Designing a nanobody against an Ig-like virion protein

The target is an immunoglobulin-like virion protein, or possibly one domain of it. The site spans the edges of its strands and the adjoining loops.

Target sequence: MLRSSQRSLAVSLMTKHQKLQNPEESPSSVEVDKATITLKVGETSTITASVLPVGASQEVTFTSSNPPKAKANASGVVEGVAEGTANITVASKGSPSINKVVQVTVEAAD

Starting nanobody: QVQLQESGGGLVQPGGSLRLSCAASGSTLIIVNMGWYRQAPGKQRELVAAISIFGRTEYADSVKGRFTISRDNAKNTVYLQMNSLKPEDTAVYYCTAPLAFSNIGYWGQGTQVTVSS

Here is the predicted structure of the unmutated complex.
Amino acid sequence: MLRSSQRSLAVSLMTKHQKLQNPEESPSSVEVDKATITLKVGETSTITASVLPVGASQEVTFTSSNPPKAKANASGVVEGVAEGTANITVASKGSPSINKVVQVTVEAAD
Amino acid sequence: QVQLQESGGGLVQPGGSLRLSCAASGSTLIIVNMGWYRQAPGKQRELVAAISIFGRTEYADSVKGRFTISRDNAKNTVYLQMNSLKPEDTAVYYCTAPLAFSNIGYWGQGTQVTVSS
Repeated sequence: MLRSSQRSLAVSLMTKHQKLQNPEESPSSVEVDKATITLKVGETSTITASVLPVGASQEVTFTSSNPPKAKANASGVVEGVAEGTANITVASKGSPSINKVVQVTVEAAD
Repeated sequence: QVQLQESGGGLVQPGGSLRLSCAASGSTLIIVNMGWYRQAPGKQRELVAAISIFGRTEYADSVKGRFTISRDNAKNTVYLQMNSLKPEDTAVYYCTAPLAFSNIGYWGQGTQVTVSS
């Protein structure tokens, strides 16, 4: 295993108080604030996501399994489009196999 | 711009304790993770402890059982309680806070921790 060579890209600080977070650590998990969402057509709910460890990139993608039922934007805002179900996969952009799935149920507007 | 301000470092005898604090200010952006790295002279910076916005913690093997990280989300502040300190813990400790949805994050100026007789 070449863990230390993969981490040799740790970046010396280019400024005295800031460092770009680059992949000093590979993502190991994605956490989300909720495993399921129930919303009515036209409602929104936001997924908050965290990638661990802390040194890993926080870039994630949000992918709907069924966009005609529920869709998500790059900021994790989920919108109910039509009655039904969909899964939103929240994946590390650089390591997509590291992800979490949020199940969405969309109910009819009333 | 987010600014991170560490405090609580100092000189302590082996077996002693210190509590580090890091407060984030200057932005309304969501800070999803906060943590501590340390760097001793001539060594690479290494993760010490991290805590997510949801309270999940991670620790380096070398500090497990001795260090405890905690977080006050309302204040965007993270704390590191360091017990049973050893000379090997001597380093500059840096607070870090990656931004949501980004590969960009912020680092504090660092606070020196020295464990020596």

Numbering runs sequentially along each chain, without an antibody scheme. All structures and changes in binding here come from computation, not experiment. Each round tests substitutions in the nanobody against the parent, the best design so far.

Round 1. What comes of V to I at position 32 and G to N at position 35, both in CDR1? Binder V32 rests against target Q58, and G35 grazes target V54. Result: The variant is a poorer predicted binder. It finds no reliable pose, so new contacts cannot be read, although both substitutions add bulk where room may be limited.

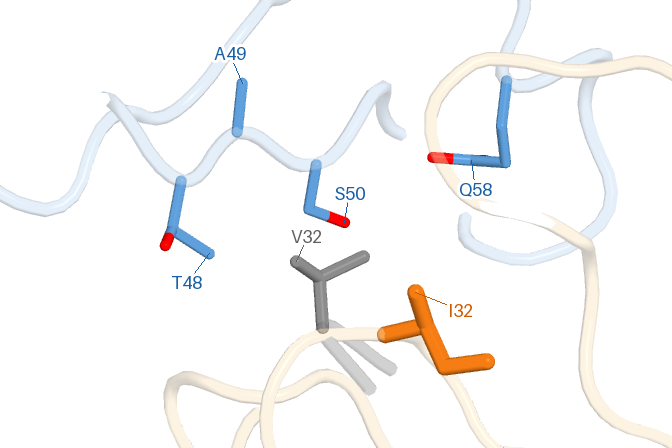
V to I at position 32 near target T48, A49, S50 and Q58, with the old side chain gray, the new one orange and target residues blue. Only one of the repeated predictions is pictured each time, with dashes for its possible hydrogen bonds; the discussion ignores those that don't recur across predictions.

Round 2. How do S to D at position 52 in CDR2 and T to H at position 96 in CDR3 fare? S52 hydrogen-bonds to target E31, and T96 lies against target V54. Result: The pair is expected to hurt. D52 touches target L52 and loses the bond to E31, plausibly because the two acids repel. H96 contacts target N22 and P23 instead of V54, which framework Y37 also leaves.

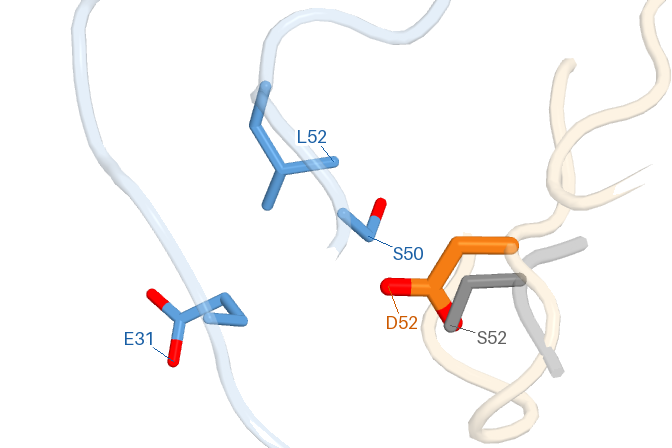
S to D at position 52, with target E31, S50 and L52.

Round 3. What about N to T at position 33 with G to E at position 105? N33 hydrogen-bonds to target S50 and the V51 backbone and touches V54, while G105 brushes target K19 and Q21. Result: Predicted binding diminishes. T33 keeps only the V54 contact, and E105 forms a backbone hydrogen bond with target L20. Threonine may be too short to repay the lost bonds with packing, but either substitution could be responsible.

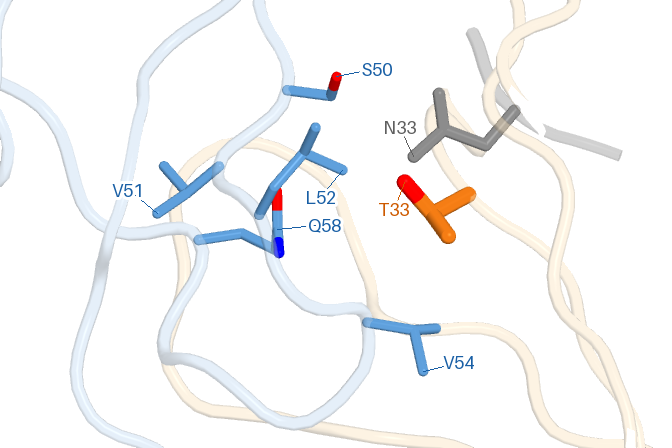
N to T at position 33, beside target S50, V51 and V54.

Round 4. What follows from M to I at position 34, F to Q at 54, P to T at 98 and I to H at 104? F54 covers target E31, V32, D33, T48 and S50, and P98 meets target V54 and Q58. M34 and I104 make only glancing contact. Result: This is a much poorer predicted binder, with no dependable pose. Losing the broad aromatic face at 54 is one possible cause among several.

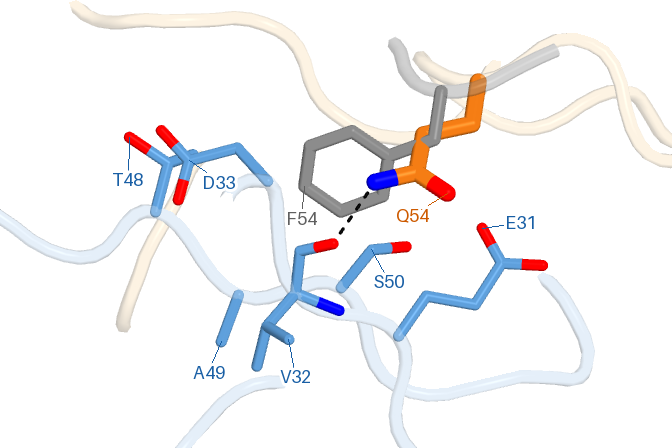
F to Q at position 54, with target E31, V32, D33, T48 and S50.

Round 5. How does the parent respond to F to H at position 54 and G to D at position 105? The phenyl ring spans the target patch around E31 and T48, and the glycine sits at the margin. Result: The substitutions are expected to hurt badly, and no trustworthy pose emerges. Histidine's smaller, more polar ring may cover the patch poorly, though the added acid could also matter.

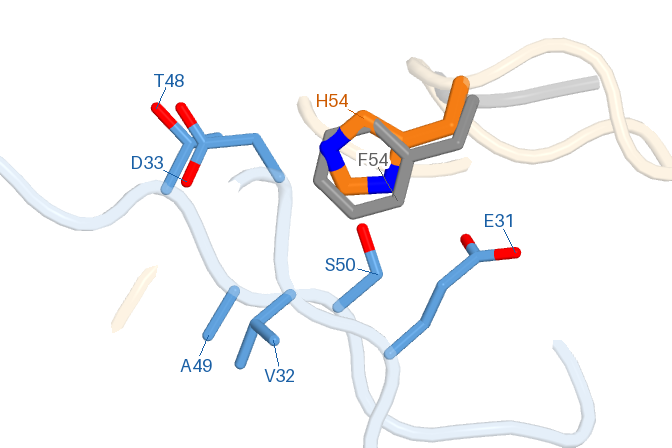
F to H at position 54, facing target E31, D33, T48 and S50.

Round 6. What is the effect of G to R at position 35 and L to N at position 99? G35 just reaches target V54, and L99 skims target Q58. Result: They are predicted to diminish binding sharply. The complex cannot be modelled with confidence. As in round 1, a side chain at 35 may crowd the space beside target V54.

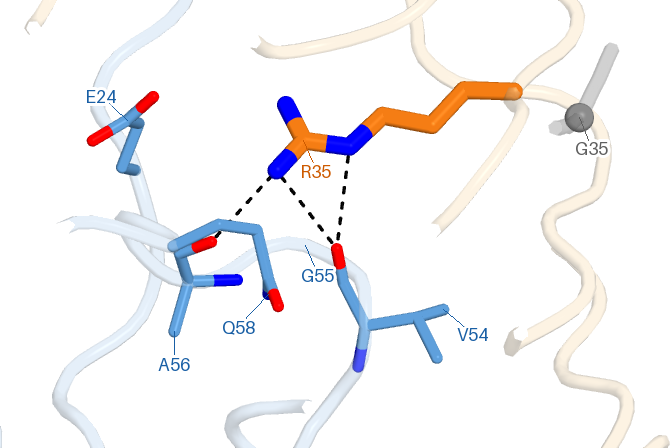
G to R at position 35, near target E24, V54, G55 and Q58.

Round 7. What happens with N to D at position 33, G to N at 35, F to T at 101 and S to G at 102? N33 bonds to target S50 and V51, and G35 borders V54. F101 lies against target V60, F62 and S75. The backbones of F101 and S102 pair with target Q58, and S102 also pairs with E59. Result: The variant is a far poorer predicted binder. With no credible pose and several contact regions altered together, the cause remains open.

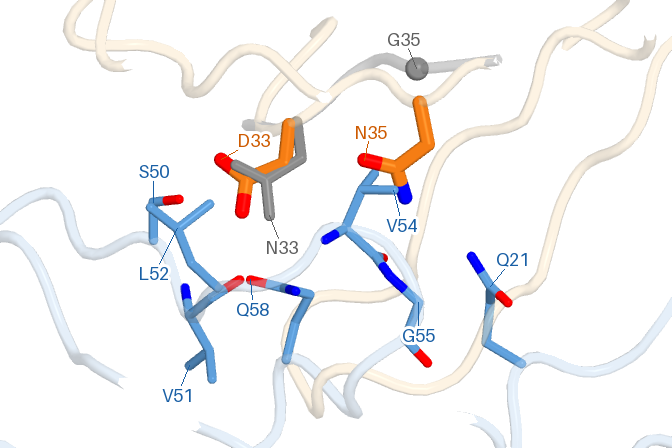
N to D at position 33 and G to N at position 35, overlaid on the parent's pose near target S50, V51 and V54.

Round 8. How do F to W at position 54, T to W at 96, P to A at 98 and L to F at 99 work together? F54 covers the target's E31 patch, T96 and P98 touch target V54, and P98 and L99 reach Q58. Result: The set is expected to hurt. W54 adds target A49 and W96 adds P23, but A98 leaves V54 and, like F99, only grazes Q58. The larger rings may not make up for the thinner packing at 98.

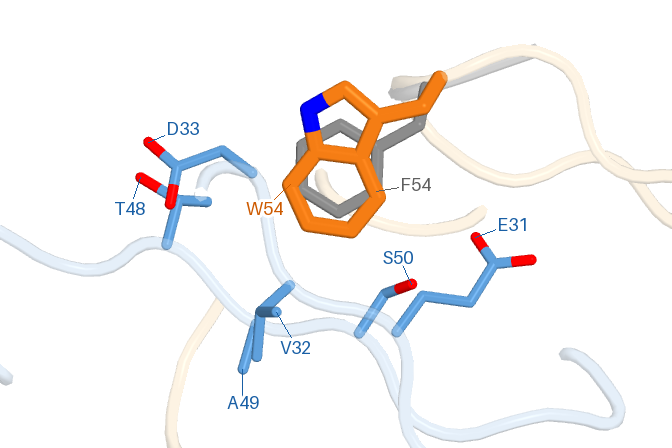
F to W at position 54, with target E31, D33, T48, A49 and S50.

Round 9. What comes of P to R at position 98 and N to S at position 103? P98 rests on target V54 and Q58, and N103 on target E59. Result: The variant is a much better predicted binder and becomes the parent. R98 hydrogen-bonds to the target G55 backbone and lies along G55, A56 and Q58. S103 still touches E59, though S102 loses its backbone bond there. Arginine's reach and hydrogen-bond donors probably suit this loop, but the two substitutions are not tested separately.

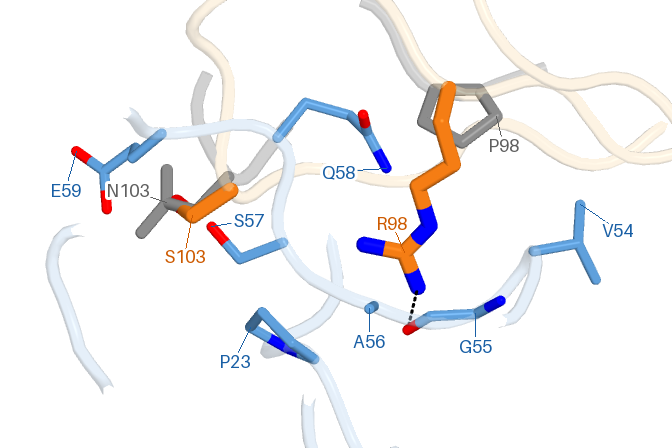
P to R at position 98 and N to S at position 103, along target V54 to E59.

Round 10. What about F to N at both position 54 and position 101? One ring covers the target's E31 patch, and the other meets target V60, F62 and S75. Result: The exchange is predicted to diminish binding. N54 bonds to the target V32 backbone and N101 keeps the backbone bond with Q58, but both lose their packing. Small polar groups seem unable to replace that buried surface.

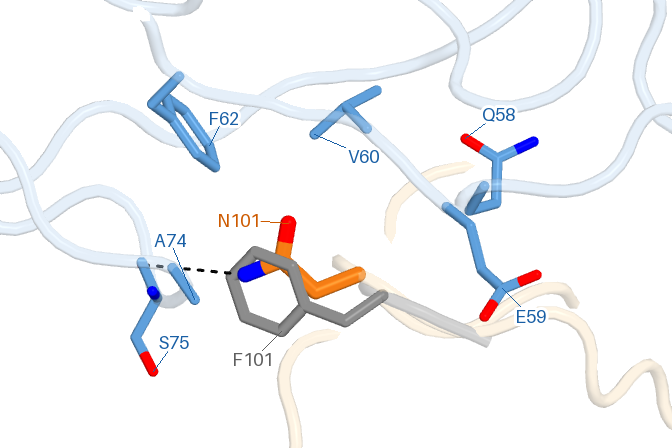
F to N at position 101, near target Q58, V60, F62 and S75.

Round 11. What is the effect of E to S at position 58 and L to R at position 99? Binder E58 leans on target P53, while L99 brushes target Q58. Result: Predicted binding is essentially unchanged, and the parent stays. S58 makes no lasting contact and R99 remains peripheral, suggesting that neither position contributes much.

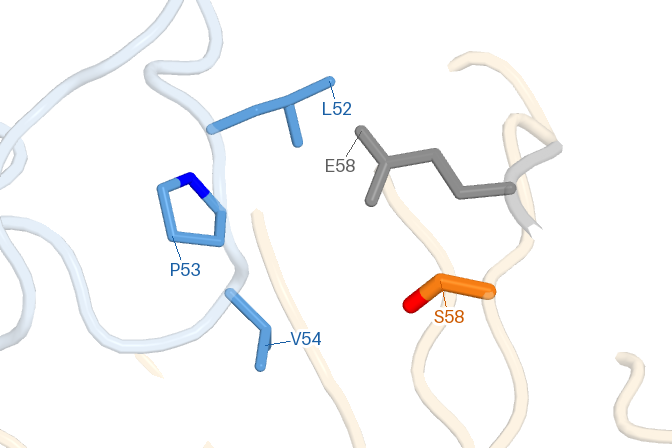
E to S at position 58, beside target L52, P53 and V54.

Round 12. How do R to H at position 98, S to N at 102, I to L at 104 and G to A at 105 fare? R98 bonds to target G55, S102 pairs with the Q58 backbone, and I104 and G105 skim target Q21. Result: They are expected neither to help nor to hurt, so the parent is kept. H98 touches G55 and Q58 without the hydrogen bond, N102 keeps the backbone pairing, and L104 meets target K19. New bonds from binder N33 and E58 to the target V54 backbone may offset the losses, which include contacts with E31.

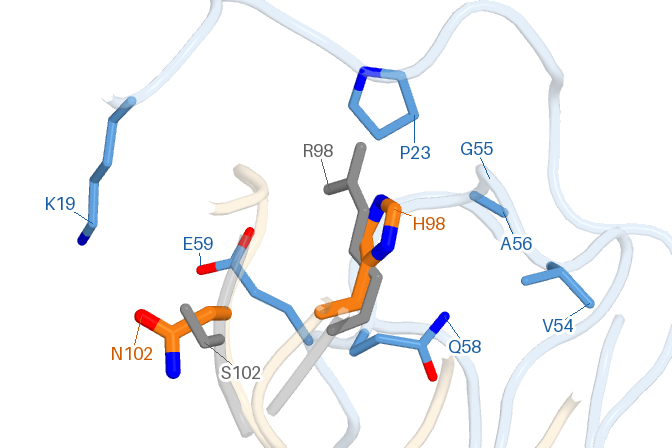
R to H at position 98 and S to N at position 102, with target G55, A56, Q58 and E59.

Round 13. What follows from S to K at position 52 and G to R at position 105? S52 bonds to target E31, and G105 lies at the rim near target Q21. Result: The pair is predicted to diminish binding greatly, leaving no reliable pose. Although lysine complements the charge of E31, it may be too long for this spot. The arginine could also contribute.

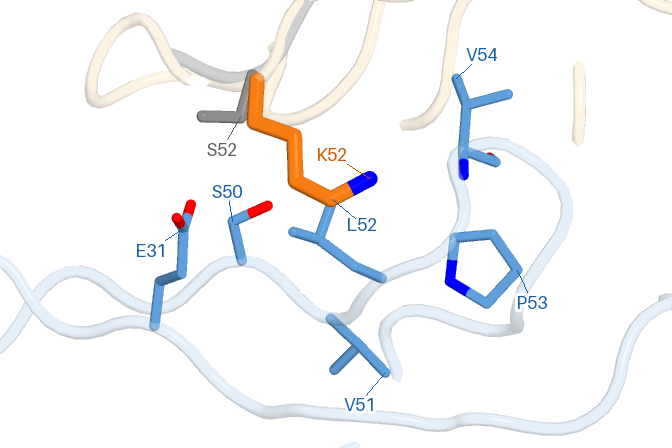
S to K at position 52, overlaid on the parent's pose near target E31, S50 and L52.

Round 14. What happens with S to N at position 52 and F to L at position 101? S52 bonds to target E31, while F101 contacts target V60, F62 and S75. Result: This is a better predicted binder, and both substitutions carry forward. N52 hydrogen-bonds to both target E31 and S50, and its neutral amide may be the source of the gain. L101 gives up V60 but keeps F62, S75 and the Q58 backbone bond, so an aromatic ring appears unnecessary there.

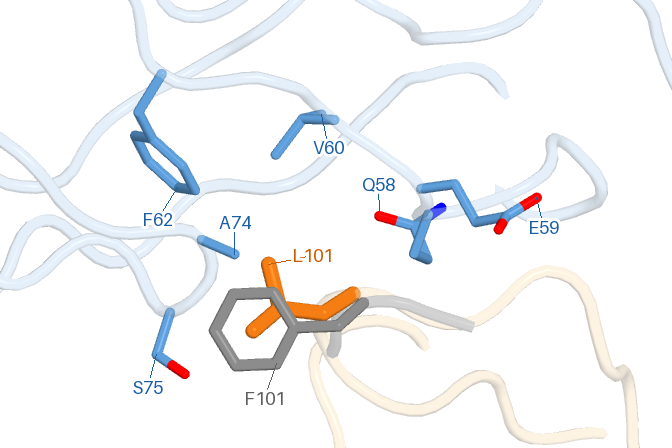
F to L at position 101 near target Q58, V60, F62 and S75, with the earlier binder overlaid on the variant's pose.

Round 15. What comes of N to W at position 33, A to V at 50, F to Y at 54 and R to N at 56? N33 bonds to target S50, V51 and V54, and A50 touches V54. F54 covers the target's E31 patch, and R56 forms a salt bridge with E31 and touches target L52. Result: The combination is expected to hurt severely. Yet W33 spreads over target L52, P53 and V54, Y54 bonds to the D33 and T48 backbones, and N56 bonds to E31. The salt bridge goes and N52 loses target S50, perhaps through crowding, but the contacts do not explain so large a drop.

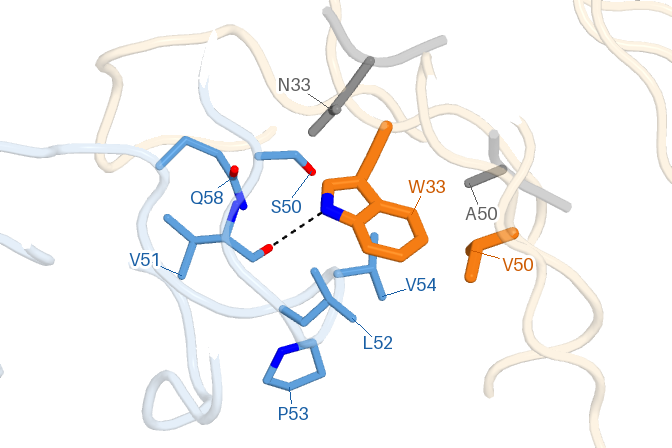
N to W at position 33 and A to V at position 50, against target S50 to V54.

Round 16. What about R to P at position 98 and S to N at position 103, the starting residues? In this parent R98 bonds to target G55, lies along A56 and Q58, and forms a salt bridge with E24. S103 touches target E59. Result: The reversal gives a poorer predicted binder. P98 returns to target V54 and Q58 with no polar bonds, while N103 still touches E59. This supports round 9 and suggests that position 98 matters more.

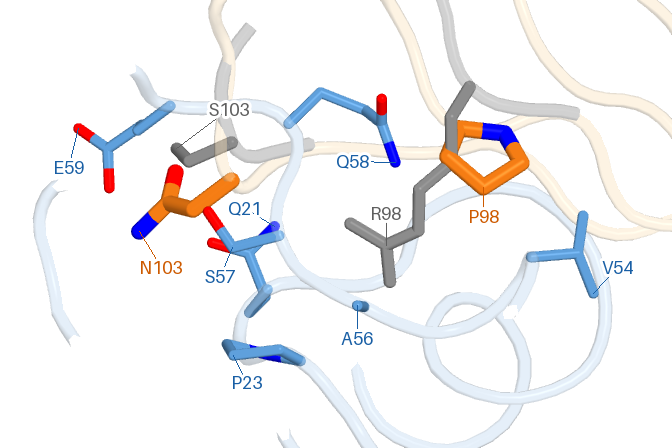
R to P at position 98 and S to N at position 103 near target V54, Q58 and E59, with the earlier binder overlaid on the variant's pose.

Round 17. How do I to P at position 30 and N to T at position 52 fare? I30 grazes target T48, and N52 bonds to target E31 and S50. Result: Predicted binding holds about level, and the parent stays. P30 has no persistent contact. T52 keeps the E31 bond and rests against target S50 and L52, so another compact, neutral polar residue seems to serve.

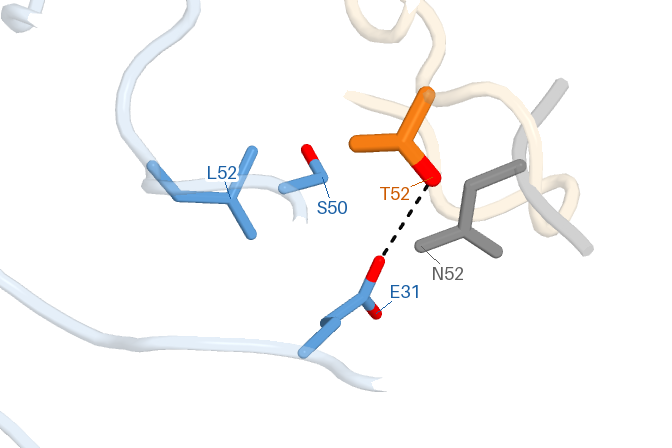
N to T at position 52, with target E31, S50 and L52.

Round 18. What is the effect of N to L at position 33, R to T at 56, L to V at 99 and G to A at 105? N33 bonds to target S50, V51 and V54, and R56 pairs with E31. L99 skims target Q58, and G105 has no stable contact. Result: The set is predicted to boost binding and is kept. L33 only packs against target V54, T56 hydrogen-bonds to E31, and V99 and A105 stay peripheral. R98 gains bonds to the target V54 and A56 backbones. Those bonds and leucine's nonpolar fit may outweigh the lost polar contacts, though no single substitution can be credited.

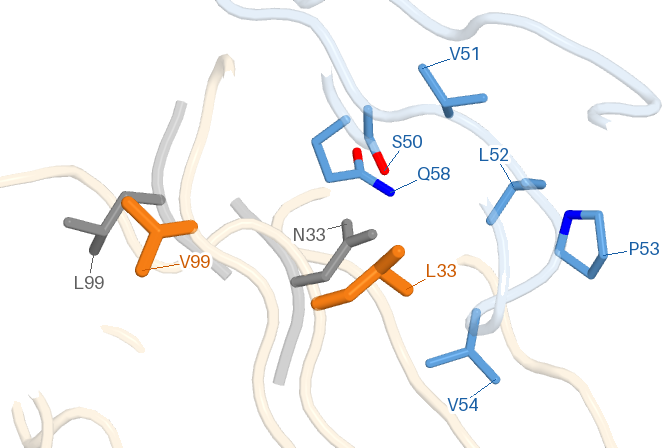
N to L at position 33 and L to V at position 99, near target S50, V54 and Q58.

The round 18 design is the best overall. It combines the substitutions from rounds 9, 14 and 18 and is a far better predicted binder than the start, with a confidently modelled interface.

Final nanobody: QVQLQESGGGLVQPGGSLRLSCAASGSTLIIVLMGWYRQAPGKQRELVAAINIFGTTEYADSVKGRFTISRDNAKNTVYLQMNSLKPEDTAVYYCTARVALSSIAYWGQGTQVTVSS

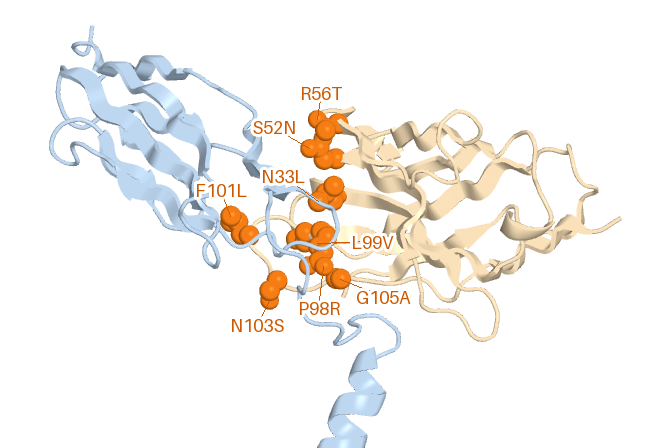
The final complex, with the target pale blue, the binder pale orange and side chains that differ from the start as orange spheres.

What does this target want from a binder? Around target E31, the predictions favor phenylalanine at binder position 54 and compact, neutral hydrogen-bonding residues: asparagine or threonine at 52, and threonine at 56. Target V54 is enclosed by binder L33, Y37 and A50. Along the target loop from V54 to Q58, arginine at 98 is favored for its bonds to the backbone, with histidine tolerated in one combination. Position 101 suits a hydrophobic side chain such as leucine against target F62, while the backbone at 101 and 102 pairs with Q58.

The predictions disfavor replacing F54, enlarging G35, large rings at 96, small polar residues at 101, and charges at 52 or 105. Because every substitution is tested alongside others, these preferences remain inferences.